The binder covers a mostly hydrophobic patch on a flavodoxin from Methanomicrobiales, where two loops and the short helical stretches beside them present leucine, isoleucine, valine and phenylalanine side chains. It is a 90-residue minibinder that meets this surface with two helices.

Target sequence: MMRMRAVIVYKSLHHGNTKRVAGAMADACGADLVRLGERKTPDLRAYDLVGLGSGIYHSRHHPDLVAFTAKARFADDARAFLFSTAGVPSLAGLWHRPLRAALEGRRIPITGELCLPGYDTYAIFGLIGGINRGRPGDRELERAREFARSLVQGQGAGALS

Starting binder: SPIEEDEEALEELKEFYKLLERGERVAKKKLKKYRKKVRNGEASEEVLKRLEKIKKEGKSLKEYVKDYIKYLEEELEELRRRRRRRRRRR

Co-folded model of the target and the binder:
């Protein structure tokens, strides 16, 4: 079995919520880790699996991440997964729409989506002192690790059936 | 199970709805105070405009969440109805 190569590209601001999640997943599944905006635009052609994630701002992923996804150079057979940290994970279907659309416009298959609670002081939540203080915590980080491991194992296993 | 997943999502969304209502009440109080400050020359209209936007966006999200809760309640009832039919066939 050929070893799958994975990368996780993330944009993280303020509270570091997404950075902690991306780091946990990268460590758990052996992915390279790239913080968007620290270097030149990464070339993704070396990777079989690309994780893309940020906090949720204005009901969507960070616009830099969406723009990057729309024009990045992916391998021909690359697959992607999406992740976020948000005030309300149950609305992930709404939050993830623009990033999902960018990947679908590139015809890149999406193998999974994950949304975890994160400490959020944006807009109206700032008026009441924030929500999800202390989140993501250890339980959420372990969920992220399990999610990332399953995507790496699932892609390898599906190749021979 | 799909039923348990919908039950958990409903609980989270209903608590979130309460948080949005609380935030809206705070926004209304701050707007009243800031309108007076702007009339008195003690605050900028830019801060008032930002508060108005926050309140408007919060209300829009609150209405979306209310509709989504209704959708999930209908879905949950359908799932429970299907489970009852399968049990009767046994």
């Amino acid at each position: 079995m050929m070893r799958m190569r994975a990368v996780i590209v993330y944009k993280s601001l303020h509270h570091g919520n997404t950075k902690r999640v991306a780091g946990a997943m990268a460590d758990a599944c052996g992915a390279d880790l790239v913080r968007l905006g620290e270097r030149k635009t990464p070339d993704l052609r070396a990777y079989d699996l690309v994780g893309l994630g940020s906090g949720i701002y204005h009901s969507r992923h960070h616009p830099d991440l969406v723009a990057f996804t729309a024009k990045a150079r992916f391998a021909d057979d690359a697959r992607a997964f999406l992740f976020s940290t948000a005030g309300v994970p149950s609305l992930a279907g709404l939050w993830h729409r623009p990033l999902r659309a960018a990947l679908e416009g590139r015809r890149i298959p999406i193998t999974g989506e994950l949304c975890l609670p994160g400490y959020d002081t944006y807009a109206i939540f700032g008026l009441i002192g924030g929500i999800n203080r202390g989140r993501p915590g250890d339980r959420e980080l372990e969920r992220a690790r399990e999610f990332a491991r399953s995507l790496v194992q699932g892609q390898g296993a599906g190749a021979l059936s | 199970s799909p039923i348990e997943e919908d039950e958990e999502a409903l609980e989270e969304l209903k608590e979130f709805y309460k948080l949005l209502e609380r935030g809206e009440r705070v926004a209304k109080k701050k707007l009243k105070k800031y309108r007076k400050k702007v009339r008195n020359g003690e605050a900028s209209e830019e801060v008032l405009k930002r508060l108005e936007k926050i309140k408007k966006e919060g209300k829009s999200l609150k209405e979306y969440v209310k509709d989504y809760i209704k959708y999930l309640e209908e879905e949950l009832e359908e799932l429970r109805r299907r489970r009852r039919r399968r049990r009767r066939r046994r």

All structures and binding effects here are computed from models of the complex, not measured. Each step is made on the reference, meaning the best design so far, and compared with it. Mutations are always in the binder.

## Step 1: Y64F

Tyr64, on the binder's second helix, rests against target Leu94. Y64F is predicted to strengthen binding and becomes the reference. Phe64 keeps that contact, while binder Phe16 picks up target Ile131. A ring without a hydroxyl may suit the nonpolar neighbor better.

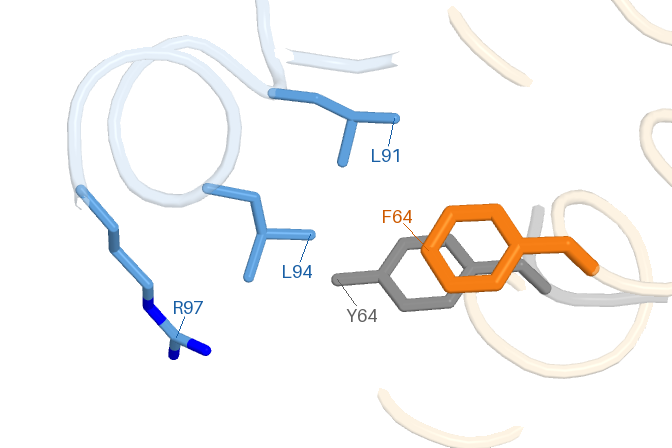
Y64F near target Leu91, Leu94 and Arg97, with the old side chain gray, the new one orange and target residues blue. Throughout, dashed lines are the polar contacts of just the one model drawn; the discussion ignores those that don't recur across predictions.

## Step 2: L20Y and R22E

On the first helix, Leu20 contacts target Phe125 and Arg22 lies against target Ile128. Together, L20Y and R22E are expected to reduce affinity sharply, and both are dropped. The complex cannot be modelled reliably. A bulky ring at 20 or a shorter, acidic side chain at 22 could be responsible.

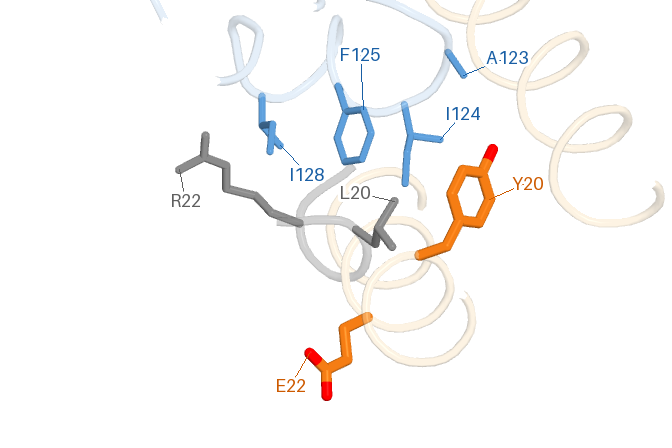
L20Y and R22E with target Ala123, Ile124, Phe125 and Ile128.

## Step 3: E12Q and R22Y

Binder Glu12 touches target Val88 and hydrogen-bonds to Ser90, including its backbone, while Arg22 meets target Ile128. The predicted effect of E12Q with R22Y is strongly negative, so the reference stands. No dependable binding position emerges. Glutamine may accept those hydrogen bonds less well than glutamate, but the tyrosine could equally be at fault.

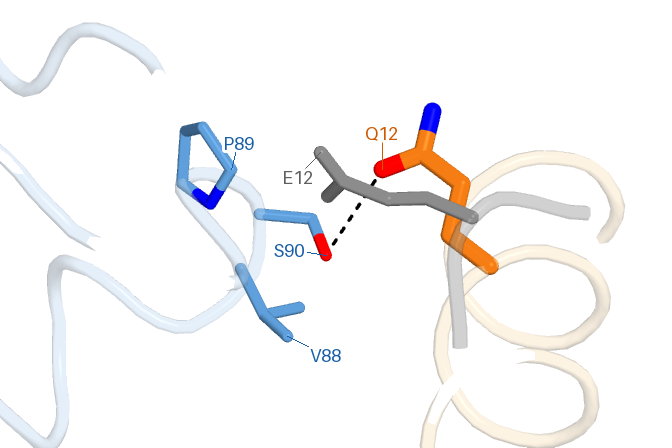
E12Q beside target Val88, Pro89 and Ser90.

## Step 4: L20M

Leu20, the partner of target Phe125, now changes alone. L20M is predicted to destabilize the complex severely and is discarded. The binder's placement again becomes uncertain. Methionine is also hydrophobic, so leucine's compact, branched shape probably matters, which could account for step 2 as well.

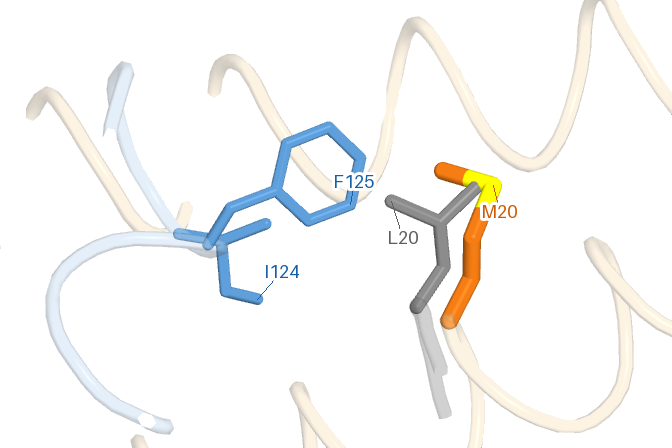
L20M next to target Ile124 and Phe125.

## Step 5: K30I

Lys30, farther along the first helix, leans on target Leu127. K30I is expected to hurt, and lysine stays. Ile30 only grazes Leu127, although binder Val26 gains target Ile128. Lysine's long carbon chain seems to span a gap that isoleucine cannot.

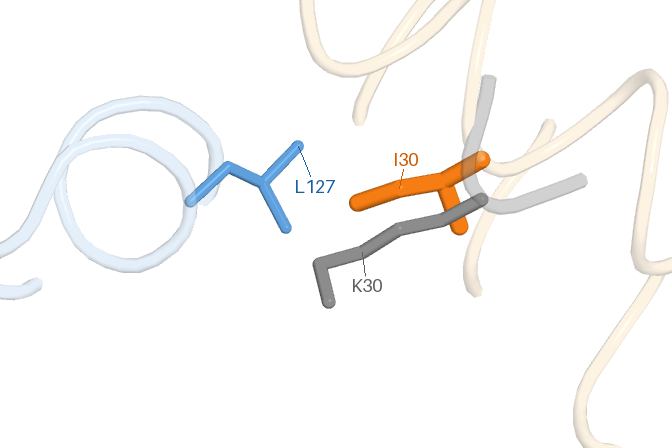
K30I and target Leu127.

## Step 6: E24D

Binder Glu24 makes only glancing contact with target Ile124. E24D is predicted to leave binding essentially unchanged and is not kept. Asp24 is just as marginal, so shortening this acid probably costs little.

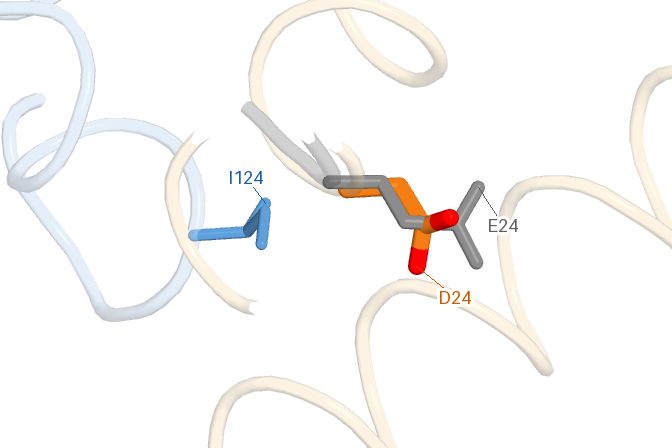
E24D near target Ile124.

## Step 7: L51F

Leu51, on the second helix, just brushes target Leu127. The predicted effect of L51F is neutral, and the reference remains. Phe51 does settle against Leu127, but binder Lys30 loses its contact there, suggesting that one partner simply replaces another.

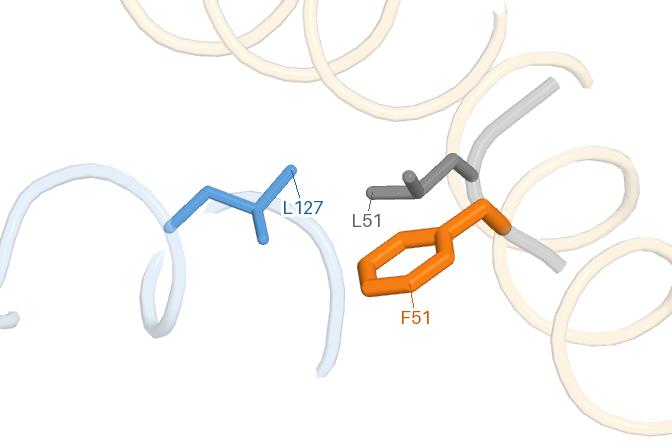
L51F alongside target Leu127.

## Step 8: F16Y

Binder Phe16 sits among target Val88, Phe125 and Ile131. F16Y is expected to enhance affinity, giving a new reference. Tyr16 holds all three contacts and adds target Gly87. The ring still serves the hydrophobic cluster, and its hydroxyl may suit the exposed loop backbone, though no hydrogen bond is evident.

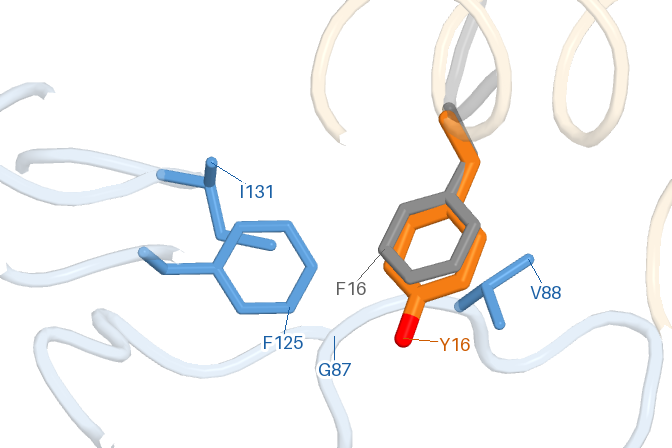
F16Y among target Gly87, Val88, Phe125 and Ile131.

## Step 9: L61F

Leu61, on the second helix, has no consistent contact with the target. L61F is expected to make little difference to affinity and is left behind.

Phe61 reaches target Val88, Leu91, Trp95 and Phe125. Binder Tyr16 gains target Pro89 and hydrogen bonds to Asn132 and the Gly87 backbone. However, Tyr16 loses Phe125, and binder Glu12 and Leu13 lose Val88. The new ring appears to displace existing packing, cancelling its gains.

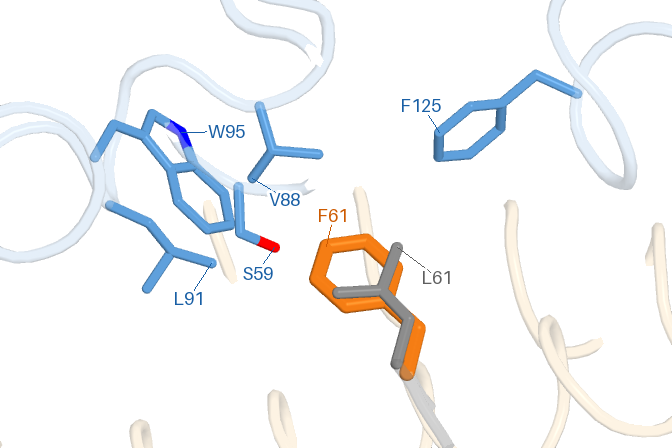
L61F with target Ser59, Val88, Leu91, Trp95 and Phe125.

## Step 10: E12K and Y68R

Glu12 hydrogen-bonds to target Ser90 and touches Val88, while Tyr68 on the second helix covers target Leu91 and Leu94. E12K with Y68R is predicted to weaken binding greatly, and neither is retained.

Lys12 loses the hydrogen bonds and hardly reaches Ser90. Arg68 keeps Leu94 but gives up Leu91 and sits near target Arg97, a like charge. Binder Leu13 and Tyr16 lose target Val88 and Gly87, respectively, while binder Glu57 gains target His58. Lost hydrogen bonds and repulsion are both plausible causes.

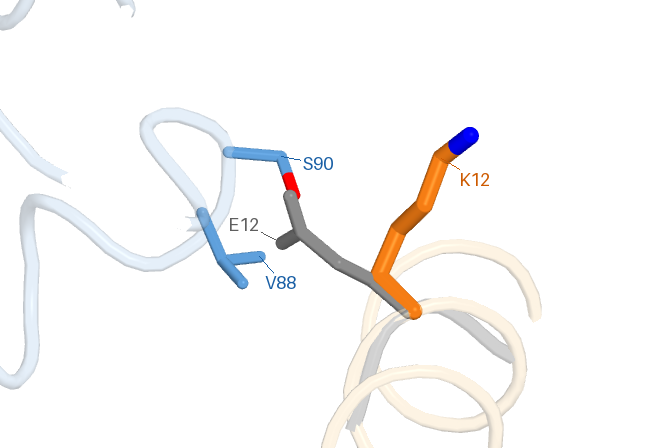
E12K near target Val88 and Ser90, with the old binder overlaid on the new pose.

## Step 11: L19E and E75R

Binder Leu19 lies against target Ile128 and Ile131, whereas Glu75 has no lasting target contact. L19E with E75R is predicted to stabilize the complex, and both enter the reference. Glu19 still touches both isoleucines, presumably through its carbon chain, and Arg75 stays off the interface. These contacts do not explain the gain or show which mutation supplies it.

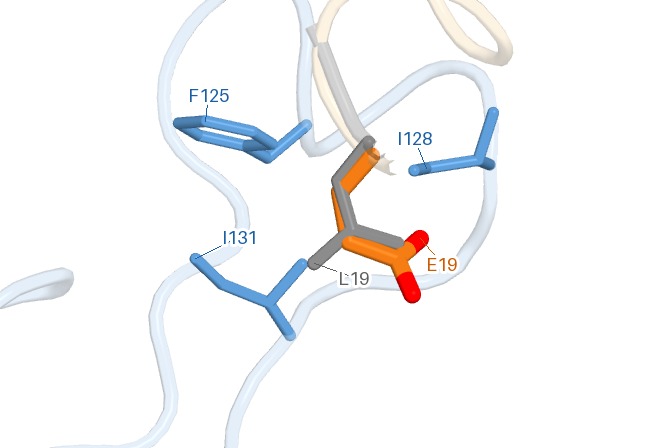
L19E beside target Phe125, Ile128 and Ile131.

## Step 12: Y16F and E24Y

Tyr16 contacts target Gly87, Val88, Phe125 and Ile131, and Glu24 skims target Ile124. The predicted effect of Y16F with E24Y is negative, so both are set aside. Phe16 keeps the same partners and Tyr24 packs against Ile124, but binder Glu19 loses target Ile128. A cost for removing the hydroxyl would agree with step 8, although Tyr24 may contribute.

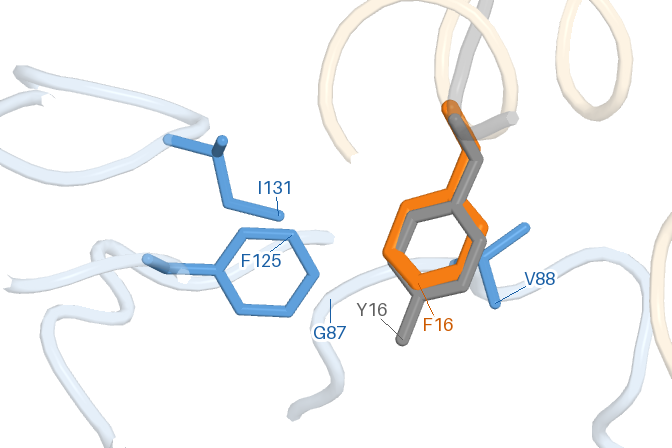
Y16F among target Gly87, Val88, Phe125 and Ile131.

## Step 13: Y16L and L51I

Tyr16 bridges the target's Val88 loop and its Phe125 region, while Leu51 lightly touches target Leu127. Y16L with L51I is expected to hurt badly and is not adopted.

Leu16 retains Val88 and Phe125 but loses Gly87 and Ile131, Ile51 has no stable contact, and binder Glu12 loses target Pro89. Binder Ala9 and Ile54 gain target Leu91 and Leu127, respectively, and Arg22 hydrogen-bonds to the target's Ile128 backbone. Leucine is probably too small to replace the ring, though L51I may share the blame.

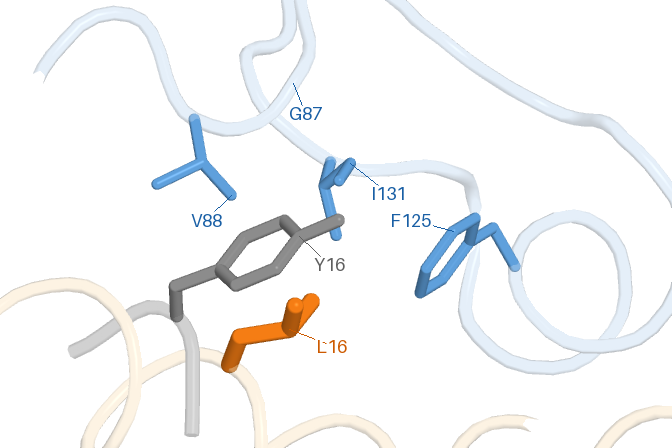
Y16L with target Gly87, Val88, Phe125 and Ile131.

## Step 14: E12P and I54V

Glu12 meets target Val88 and Pro89 and hydrogen-bonds to Ser90. Ile54, on the second helix, contacts target Ala123 and Ile124. E12P with I54V is predicted to destabilize the complex heavily, and the reference holds. There is no trustworthy pose to inspect. Proline cannot make glutamate's hydrogen bonds and may distort the helix, while valine offers less packing surface.

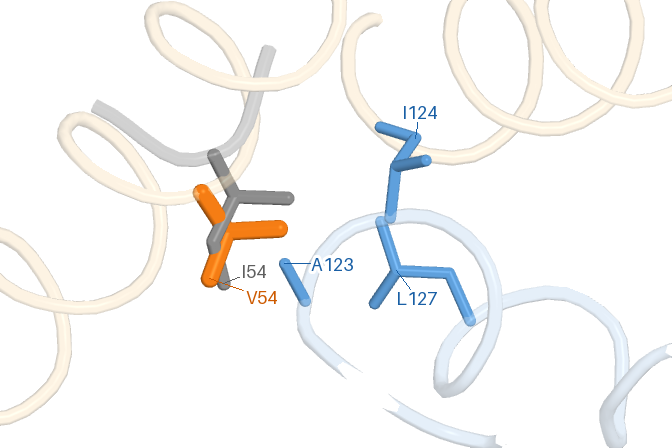
I54V near target Ala123, Ile124 and Leu127.

## Step 15: E19N and F64I

Glu19 touches target Ile128 and Ile131, and Phe64 touches target Leu94. E19N with F64I is expected to help, and this pair becomes the reference. Asn19 keeps both isoleucines, Ile64 scarcely reaches Leu94, and binder Val26 loses target Ile128. Thinner packing does not explain an improvement. Removing a charge beside nonpolar residues might, but neither mutation is tested alone.

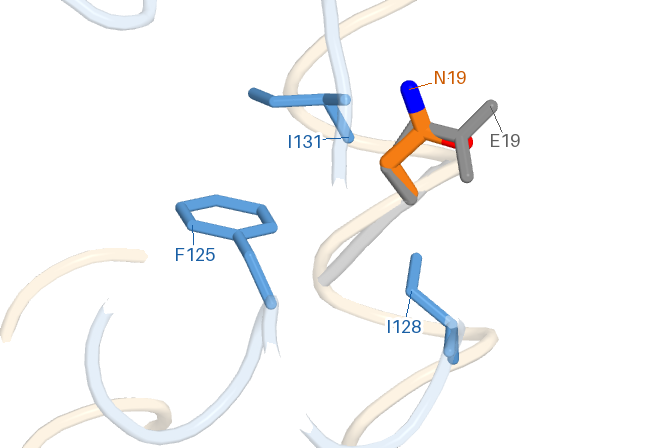
E19N beside target Phe125, Ile128 and Ile131.

## Step 16: L13M

Leu13, on the first helix, nestles against target Val88, Ser90 and Leu91. L13M is expected to reduce affinity, so leucine remains. Met13 has the same partners, leaving the cause unclear. Its more flexible chain may fit less snugly or cost more to hold in place.

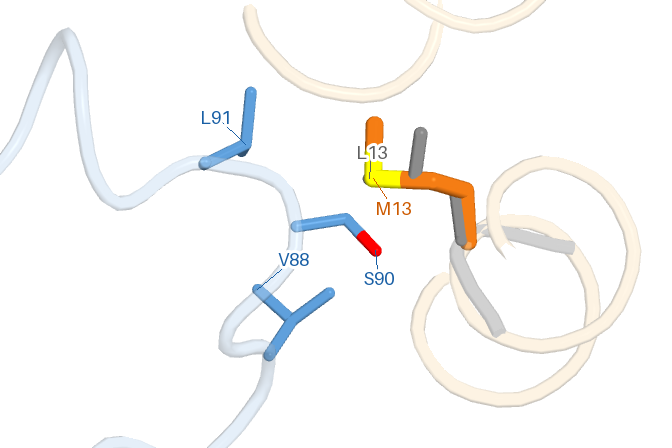
L13M against target Val88, Ser90 and Leu91.

## Step 17: E12W and L13M

Glu12 contacts target Val88 and Pro89 and hydrogen-bonds to Ser90, with Leu13 beside it on Val88, Ser90 and Leu91. E12W with L13M is predicted to weaken binding, and both are dropped.

Trp12 lies against target Pro89, Pro117 and Arg135 without the Ser90 hydrogen bonds, although the backbone of binder Ala9 forms one. Met13 keeps leucine's partners. Since L13M is unfavorable alone, tryptophan's own effect is uncertain, but it does not rescue the pair.

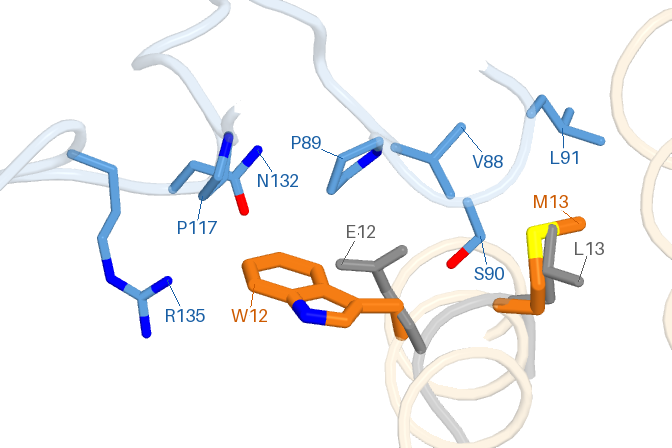
E12W and L13M with target Val88, Pro89, Ser90, Leu91, Pro117, Asn132 and Arg135.

## What the predictions favor

The best design comes from step 15 and differs from the start by F16Y, L19N, Y64I and E75R. It is predicted to bind far more strongly, with a confidently modelled interface.

Final binder: SPIEEDEEALEELKEYYKNLERGERVAKKKLKKYRKKVRNGEASEEVLKRLEKIKKEGKSLKEIVKDYIKYLEERLEELRRRRRRRRRRR

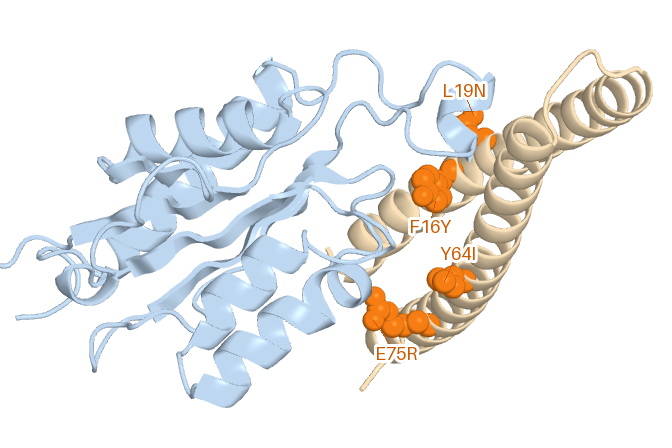
The final complex, with the target pale blue, the binder pale orange and side chains that differ from the start as orange spheres.

The predictions favor a first helix carrying an aromatic ring at 16, preferably tyrosine, between target Val88, Phe125 and Ile131. Flanking it, they favor leucine at 13 against Val88 and Leu91, and at 20 against Phe125. Even methionine is unfavorable at either position.

Glu12 supplies the hydrogen bonds to target Ser90, and long side chains at 22 and 30 reach Ile128 and Leu127, with Val26 also on Leu127. On the second helix, Ile54 covers target Ala123 and Ile124, and Tyr68 covers Leu91. Keeping these looks safest, though 12, 22, 54 and 68 change only in pairs and 26 is untested. Position 19 accepts polar residues, and 64 accepts a nonpolar side chain without a ring.

The models argue against shrinking the ring at 16, shortening Lys30 to isoleucine and, more tentatively, putting positive charge near target Arg97. Extra bulk at 51 or 61 brings no predicted benefit, apparently because it displaces contacts the binder already makes.